Scientist: The target is a HAD-IA family hydrolase from an Actinomycetes bacterium: MAPGQYSVITPMLDKVSELRKRGYATGLLTNSFAEFRPTMQRDLRFEDFSAVVESFAIGARKPEPAIYEATAQMLQVQHSEILYLDDFPQNIAMAQTFSWSTIEVRDPLLALAEIDSFLPD

The starting design is a 76-residue minibinder: MIKVLVLSVEFEFDEELSELAEKIFEFNRIPNKLTEEEKKEYAEVRKKVKEIIKERGSKAVYMKLNGFESPIKGIE

Modelled complex:
Amino acid sequence: MAPGQYSVITPMLDKVSELRKRGYATGLLTNSFAEFRPTMQRDLRFEDFSAVVESFAIGARKPEPAIYEATAQMLQVQHSEILYLDDFPQNIAMAQTFSWSTIEVRDPLLALAEIDSFLPD
Amino acid sequence: MIKVLVLSVEFEFDEELSELAEKIFEFNRIPNKLTEEEKKEYAEVRKKVKEIIKERGSKAVYMKLNGFESPIKGIE
């Protein structure tokens, strides 16, 4: 089946692939349940992510600080080395208290384009 | 220097699924302190969530990757 109206996710998945080829790591941080993991694995190319941080597994959720600390630990990076995209201002605000670089997503295509402004390559 | 991009997946739940999600989340905060009866309740809530997702799919839950819609909107 050619991409239909449900295939709008591809531009971001292709960006993840591109960044992996350029040597960047990628992660997912989500307030989720274990029951959604099969759907996420099917649709999101889980093998492309270095860490998938799920609120269910951590016992904390965004915007609680513990899940942000867990994210940096699982990715084995410093907080200042993270660029984070989230649609919700409260989640972005908490990320900023950890000195993460952030993009608050309002228009997904503009946010996608903004990623490159944070990458020195 | 940025070394990692972290993306978020967002789920939009109907009210029933949101209530069950809160119960699951509260059980997850104290995993080593659940009694055997609480473990049974936790399992039943999770089973109910699974059945709701299977039966109603996108009518109960919707998934986006940073505002980009999933190619599959539910179980149907």

What does the site look like?

Colleague: The binder's first strand runs between two target strands, pairing with the backbones around Gly27 and Leu83. Its helices meet the target near Phe33 and Arg61, and its third strand lies near target Ile9. All structures and binding outcomes here come from computation, not measurement. Each round makes swaps in the template, the best binder so far.

Scientist: What do p.Phe25Ser and p.Gly67Tyr do together?

Colleague: The pair ranks worse. Tyr67 gains loop contacts with target Val105 and Pro108, but helical Phe25 rested against target Ala60 and Arg61, and serine only grazes the arginine. Lost packing may outweigh the gain, though this round cannot separate the swaps.

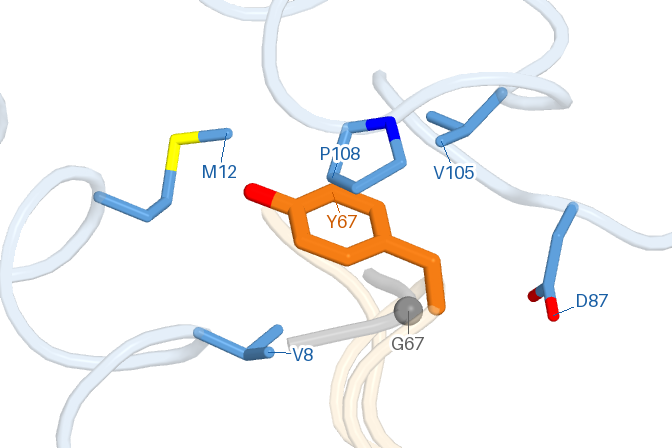
The p.Gly67Tyr swap near target Val105 and Pro108, with the old side chain gray, the new one orange and target residues blue. These views use one predicted model apiece and draw its polar contacts as dashes; the text follows the consensus of the predictions, so the two can differ.

Scientist: And p.Ile53Val, in the second helix?

Colleague: It is predicted to be tolerated, with no gain. Both side chains touch target Phe36, so the extra carbon seems dispensable.

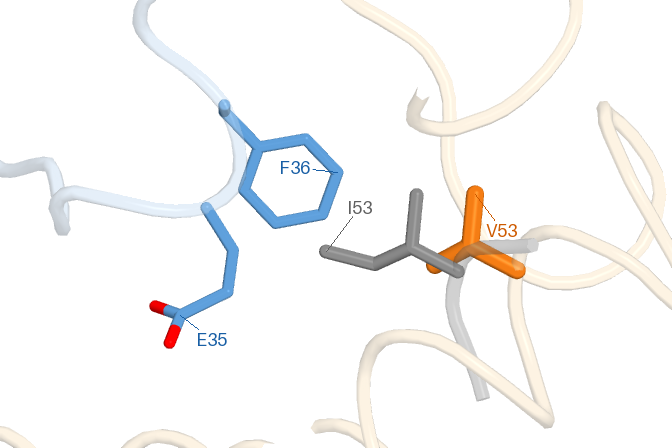
The p.Ile53Val swap beside target Glu35 and Phe36.

Scientist: What about p.Asn28Glu with p.Ile72Val?

Colleague: Computed binding hardly changes. Glu28, in the first helix, leans on target Phe56 as asparagine did, while shortening loop residue 72 gives up contacts with target Arg42 and Asp43. The template stays.

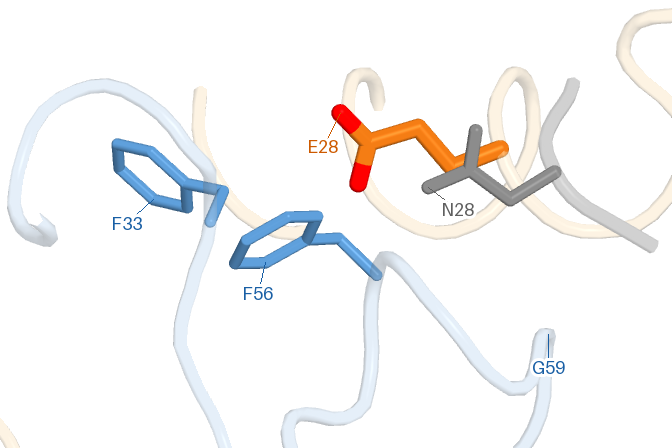
The p.Asn28Glu swap with target Phe33, Phe56 and Gly59.

Scientist: How do p.Asn66Ser and p.Ile75Val fare?

Colleague: They rank better and enter the template. Ser66 keeps asparagine's hydrogen bond to the target Leu85 backbone, and loop position 75 has no stable contact either way. Binder Ser8 gains hydrogen bonds to target Lys62 and Asp86, perhaps reflecting a better-seated strand, but neither swap can be credited alone.

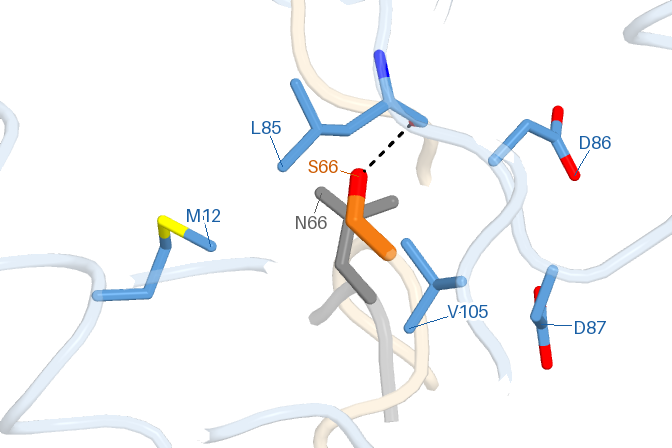
The p.Asn66Ser swap near target Leu85, Asp86 and Asp87.

Scientist: What happens with p.Leu5Lys, in the first strand?

Colleague: Computed binding goes down. Leucine nestled among target Leu19, Leu83 and Ile115. Lysine preserves the backbone pairing but trades the latter two for target Thr26 and Leu85. A charge probably sits poorly in such hydrophobic surroundings.

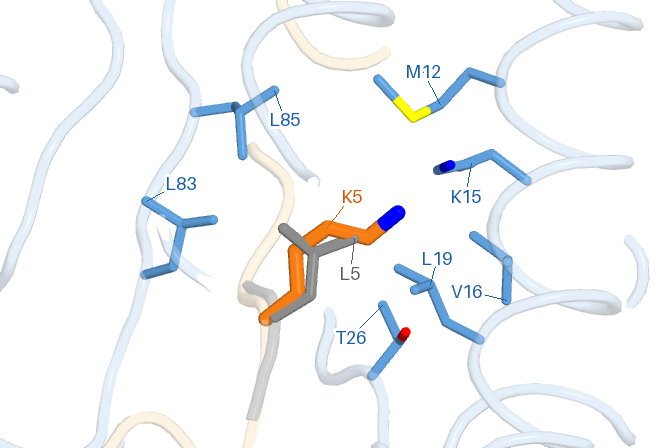
The p.Leu5Lys swap among target Leu19, Thr26, Leu83 and Leu85.

Scientist: And p.Arg29Ser with p.Phe68Tyr?

Colleague: That design is predicted to bind more weakly. Serine loses the first helix's salt bridge to target Glu64. In the third strand, Tyr68 reaches target Val8 and hydrogen-bonds to the target Pro108 backbone, but loses phenylalanine's contacts with target Pro11, Leu109 and Leu112. Either loss could be responsible.

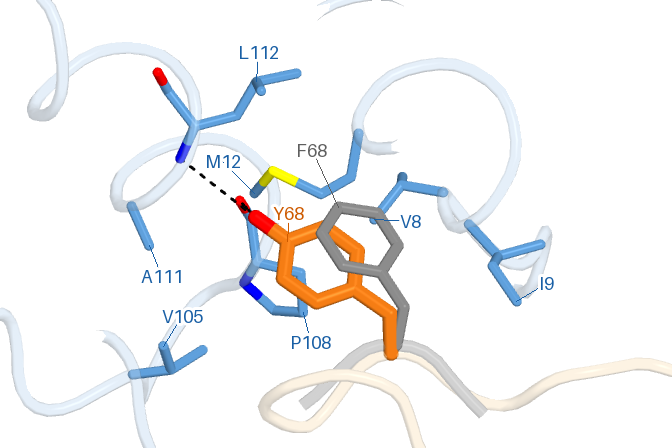
The p.Phe68Tyr swap with target Ile9, Met12, Pro108 and Leu112.

Scientist: What does p.Phe13Met do?

Colleague: It ranks about level, so the template is unchanged. This first-strand phenylalanine touched target Phe33 and Phe36, and methionine retains only Phe33. A flexible hydrophobic chain can apparently stand in for the ring.

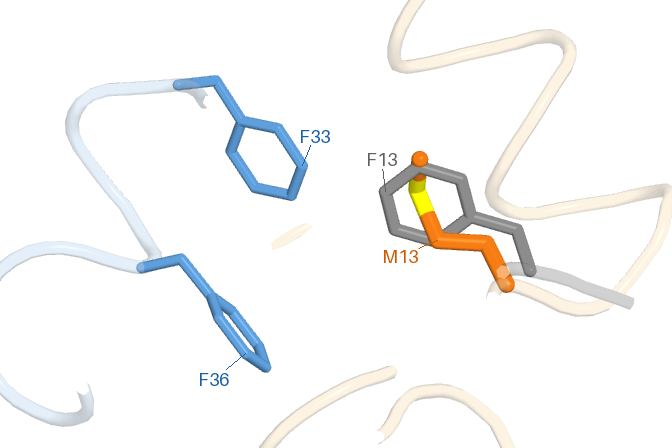
The p.Phe13Met swap beside target Phe33 and Phe36.

Scientist: What about p.Arg29Val?

Colleague: It is predicted to diminish binding. Valine just brushes target Gly59 and cannot bridge to target Glu64. That attraction seems worth having, even though Arg29 sits near the like-charged target Arg61. Valine also tends to suit helices less well.

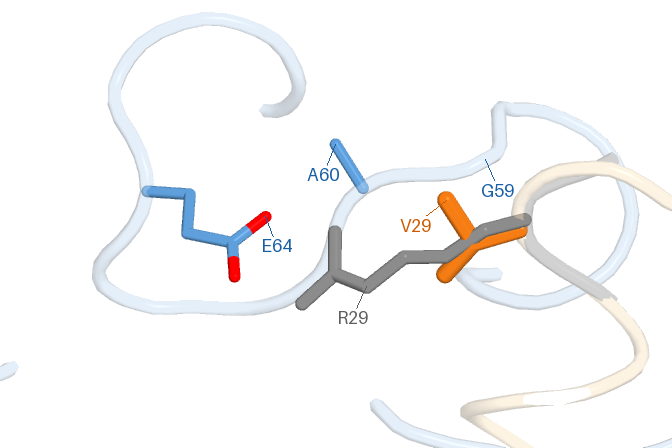
The p.Arg29Val swap near target Gly59, Ala60 and Glu64.

Scientist: And p.Phe25Lys with p.Phe68Glu?

Colleague: Computed binding falls sharply. Lys25 leaves target Ala60 and Arg61 for Phe33, and binder Glu22 loses its salt bridge to that arginine. Glu68 keeps only target Met12 and Pro108 from a broad hydrophobic patch. Both swaps put a charge where a ring packed, so both plausibly contribute.

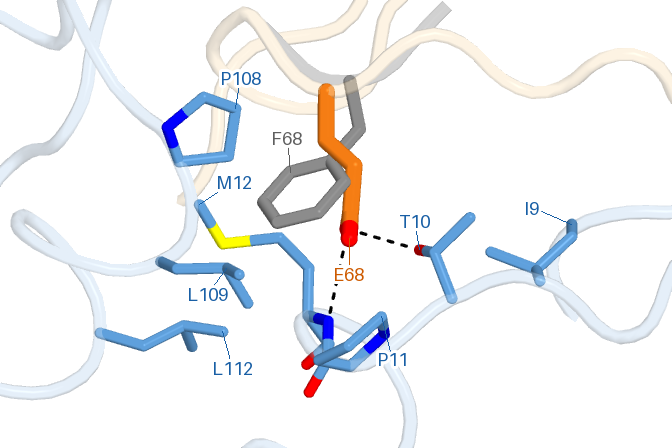
The p.Phe68Glu swap with target Ile9, Met12, Pro108 and Leu109.

Scientist: How does p.Gly74Glu fare?

Colleague: It is predicted to boost binding and joins the template. Neither residue makes a lasting target contact from this loop position, so the contacts leave the gain unexplained.

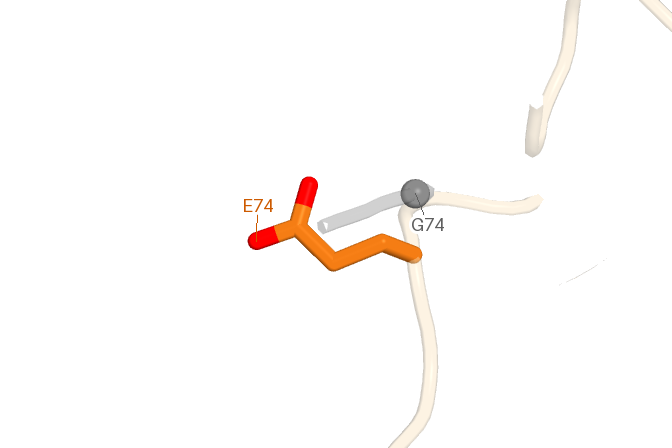
The p.Gly74Glu swap, with no target residue close enough to draw.

Scientist: What about p.Phe25Ser by itself?

Colleague: It ranks far worse. Serine still touches target Arg61 but loses Ala60, and binder Ser8 loses its hydrogen bonds to target Lys62 and Asp86. With the swap isolated, the likely lesson is that this target loop needs a broad side chain against it.

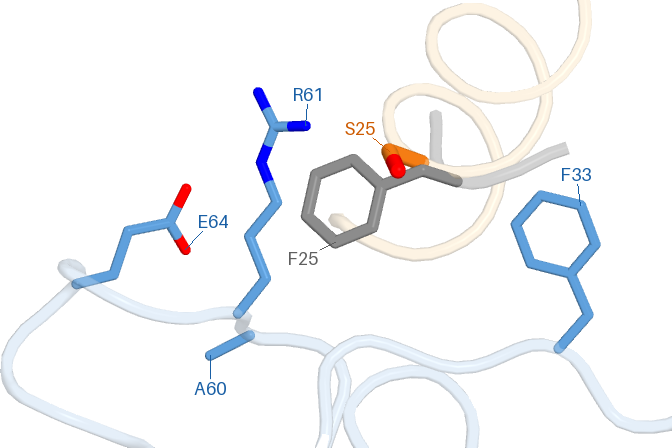
The p.Phe25Ser swap near target Phe33, Ala60 and Arg61.

Scientist: And p.Leu5Phe with p.Phe13Leu?

Colleague: Together they are predicted to be damaging. Phe5 keeps leucine's partners and adds target Thr26, but neighbouring binder Val4 loses target Thr26 and Ile82, suggesting crowding. Leu13 keeps target Phe36 and loses Phe33. The cost could come from either swap.

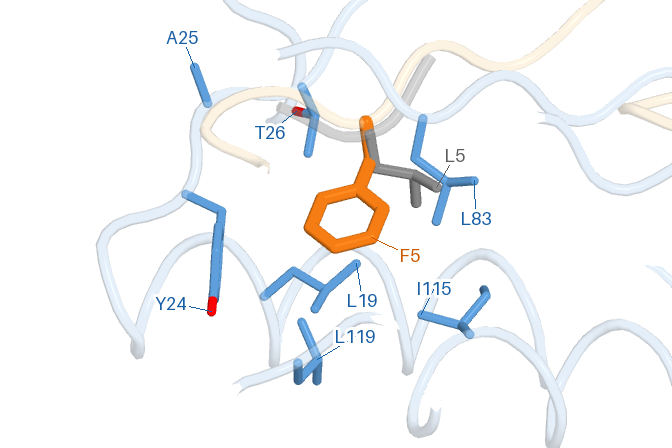
The p.Leu5Phe swap among target Leu19, Thr26, Leu83 and Ile115.

Scientist: What do p.Ser70Met and p.Ile72Val do?

Colleague: Computed binding goes up, and both pass into the template. In the third strand, Met70 keeps serine's contact with target Ile9 and extends to Asp43. Val72 settles against target Phe36, which isoleucine only skimmed, and binder Val75 now meets target Glu35. The tail seems to fit more snugly, though neither swap was tried alone.

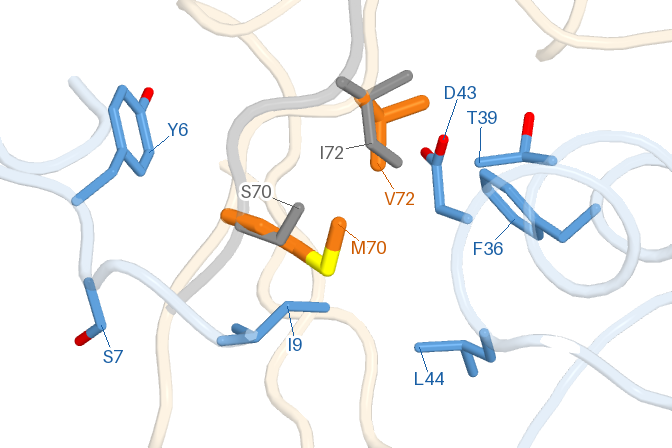
The p.Ser70Met and p.Ile72Val swaps with target Ile9, Phe36, Thr39 and Asp43.

Scientist: And p.Ser8Asn with p.Ser58Met?

Colleague: That design is predicted to bind much more weakly. Asn8 keeps serine's hydrogen bonds and adds one to target Asp87, while loop residue 58 newly reaches target Phe36 and Thr39. Yet binder Val9 loses backbone bonds to target Asn31 and Lys62, gaining one to Thr30. The added bulk of either swap may displace the strand.

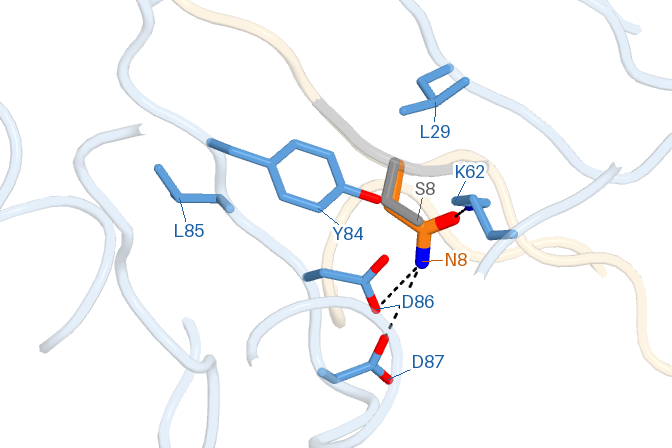
The p.Ser8Asn swap near target Lys62, Asp86 and Asp87.

Scientist: What about p.Arg29Leu with p.Arg46Gln?

Colleague: They rank far worse. Leu29 rests on target Gly59 without the bridge to Glu64. In the second helix, Gln46 reduces a salt bridge with target Glu35 to a hydrogen bond. Removing both charge pairs probably explains the drop, in unknown shares.

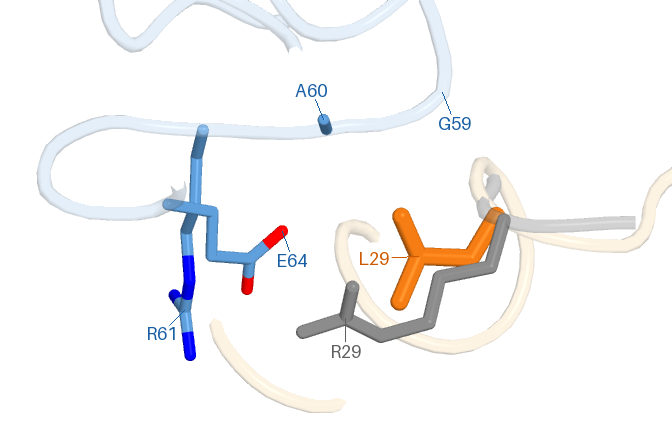
The p.Arg29Leu swap with target Gly59, Arg61 and Glu64.

Scientist: And p.Glu10Tyr?

Colleague: It is predicted to be highly damaging. This first-strand glutamate formed a salt bridge with target Lys62 and hydrogen bonds with target Asn31 and Asn91. Tyrosine keeps only the contact with target Phe88, and a neutral ring evidently cannot replace that polar network.

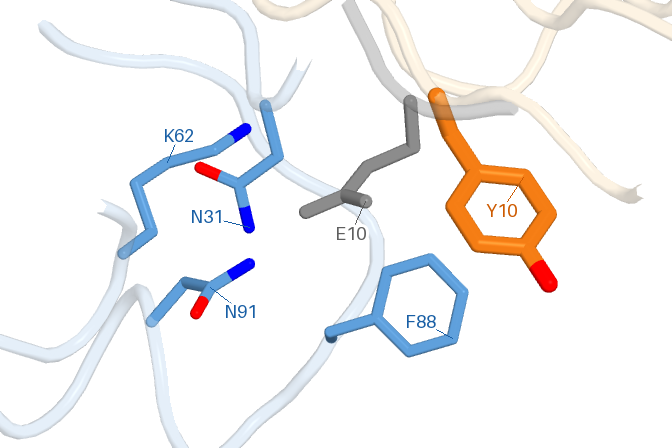
The p.Glu10Tyr swap among target Asn31, Lys62, Phe88 and Asn91.

Scientist: Which design comes out best overall?

Colleague: The one carrying p.Asn66Ser, p.Ser70Met, p.Ile72Val, p.Gly74Glu and p.Ile75Val: MIKVLVLSVEFEFDEELSELAEKIFEFNRIPNKLTEEEKKEYAEVRKKVKEIIKERGSKAVYMKLSGFEMPVKEVE

It ranks far better than the start, with a confidently predicted interface. Here Glu74 does form a salt bridge, with target Arg42, and binder Glu76 pairs with the backbone of target Glu35.

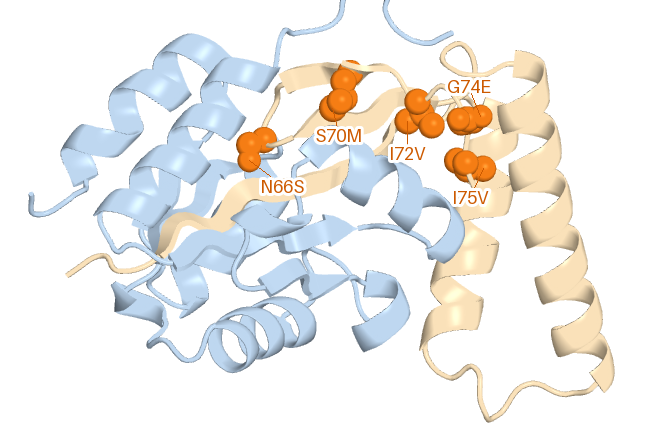
The final complex, with the target pale blue, the binder pale orange and side chains that differ from the start as orange spheres.

Scientist: So what does this target want from a binder?

Colleague: The predictions favor a first strand paired on both edges, with leucine at binder position 5 facing the hydrophobic pocket and Glu10 meeting target Lys62. They favor Phe25 against the target's Arg61 loop and Arg29 opposite target Glu64. Small Ser8, Arg46 and the hydrophobic ring of Phe68 also look worth keeping, although they changed only alongside other swaps.

Binder positions 13 and 53 accept methionine and valine respectively, and the gains come from the tail, with Ser66, Met70, Val72, Glu74 and Val75. The predictions argue against putting charges in hydrophobic patches, removing the helices' salt bridges to target glutamates, or adding contacts at the expense of strand pairing.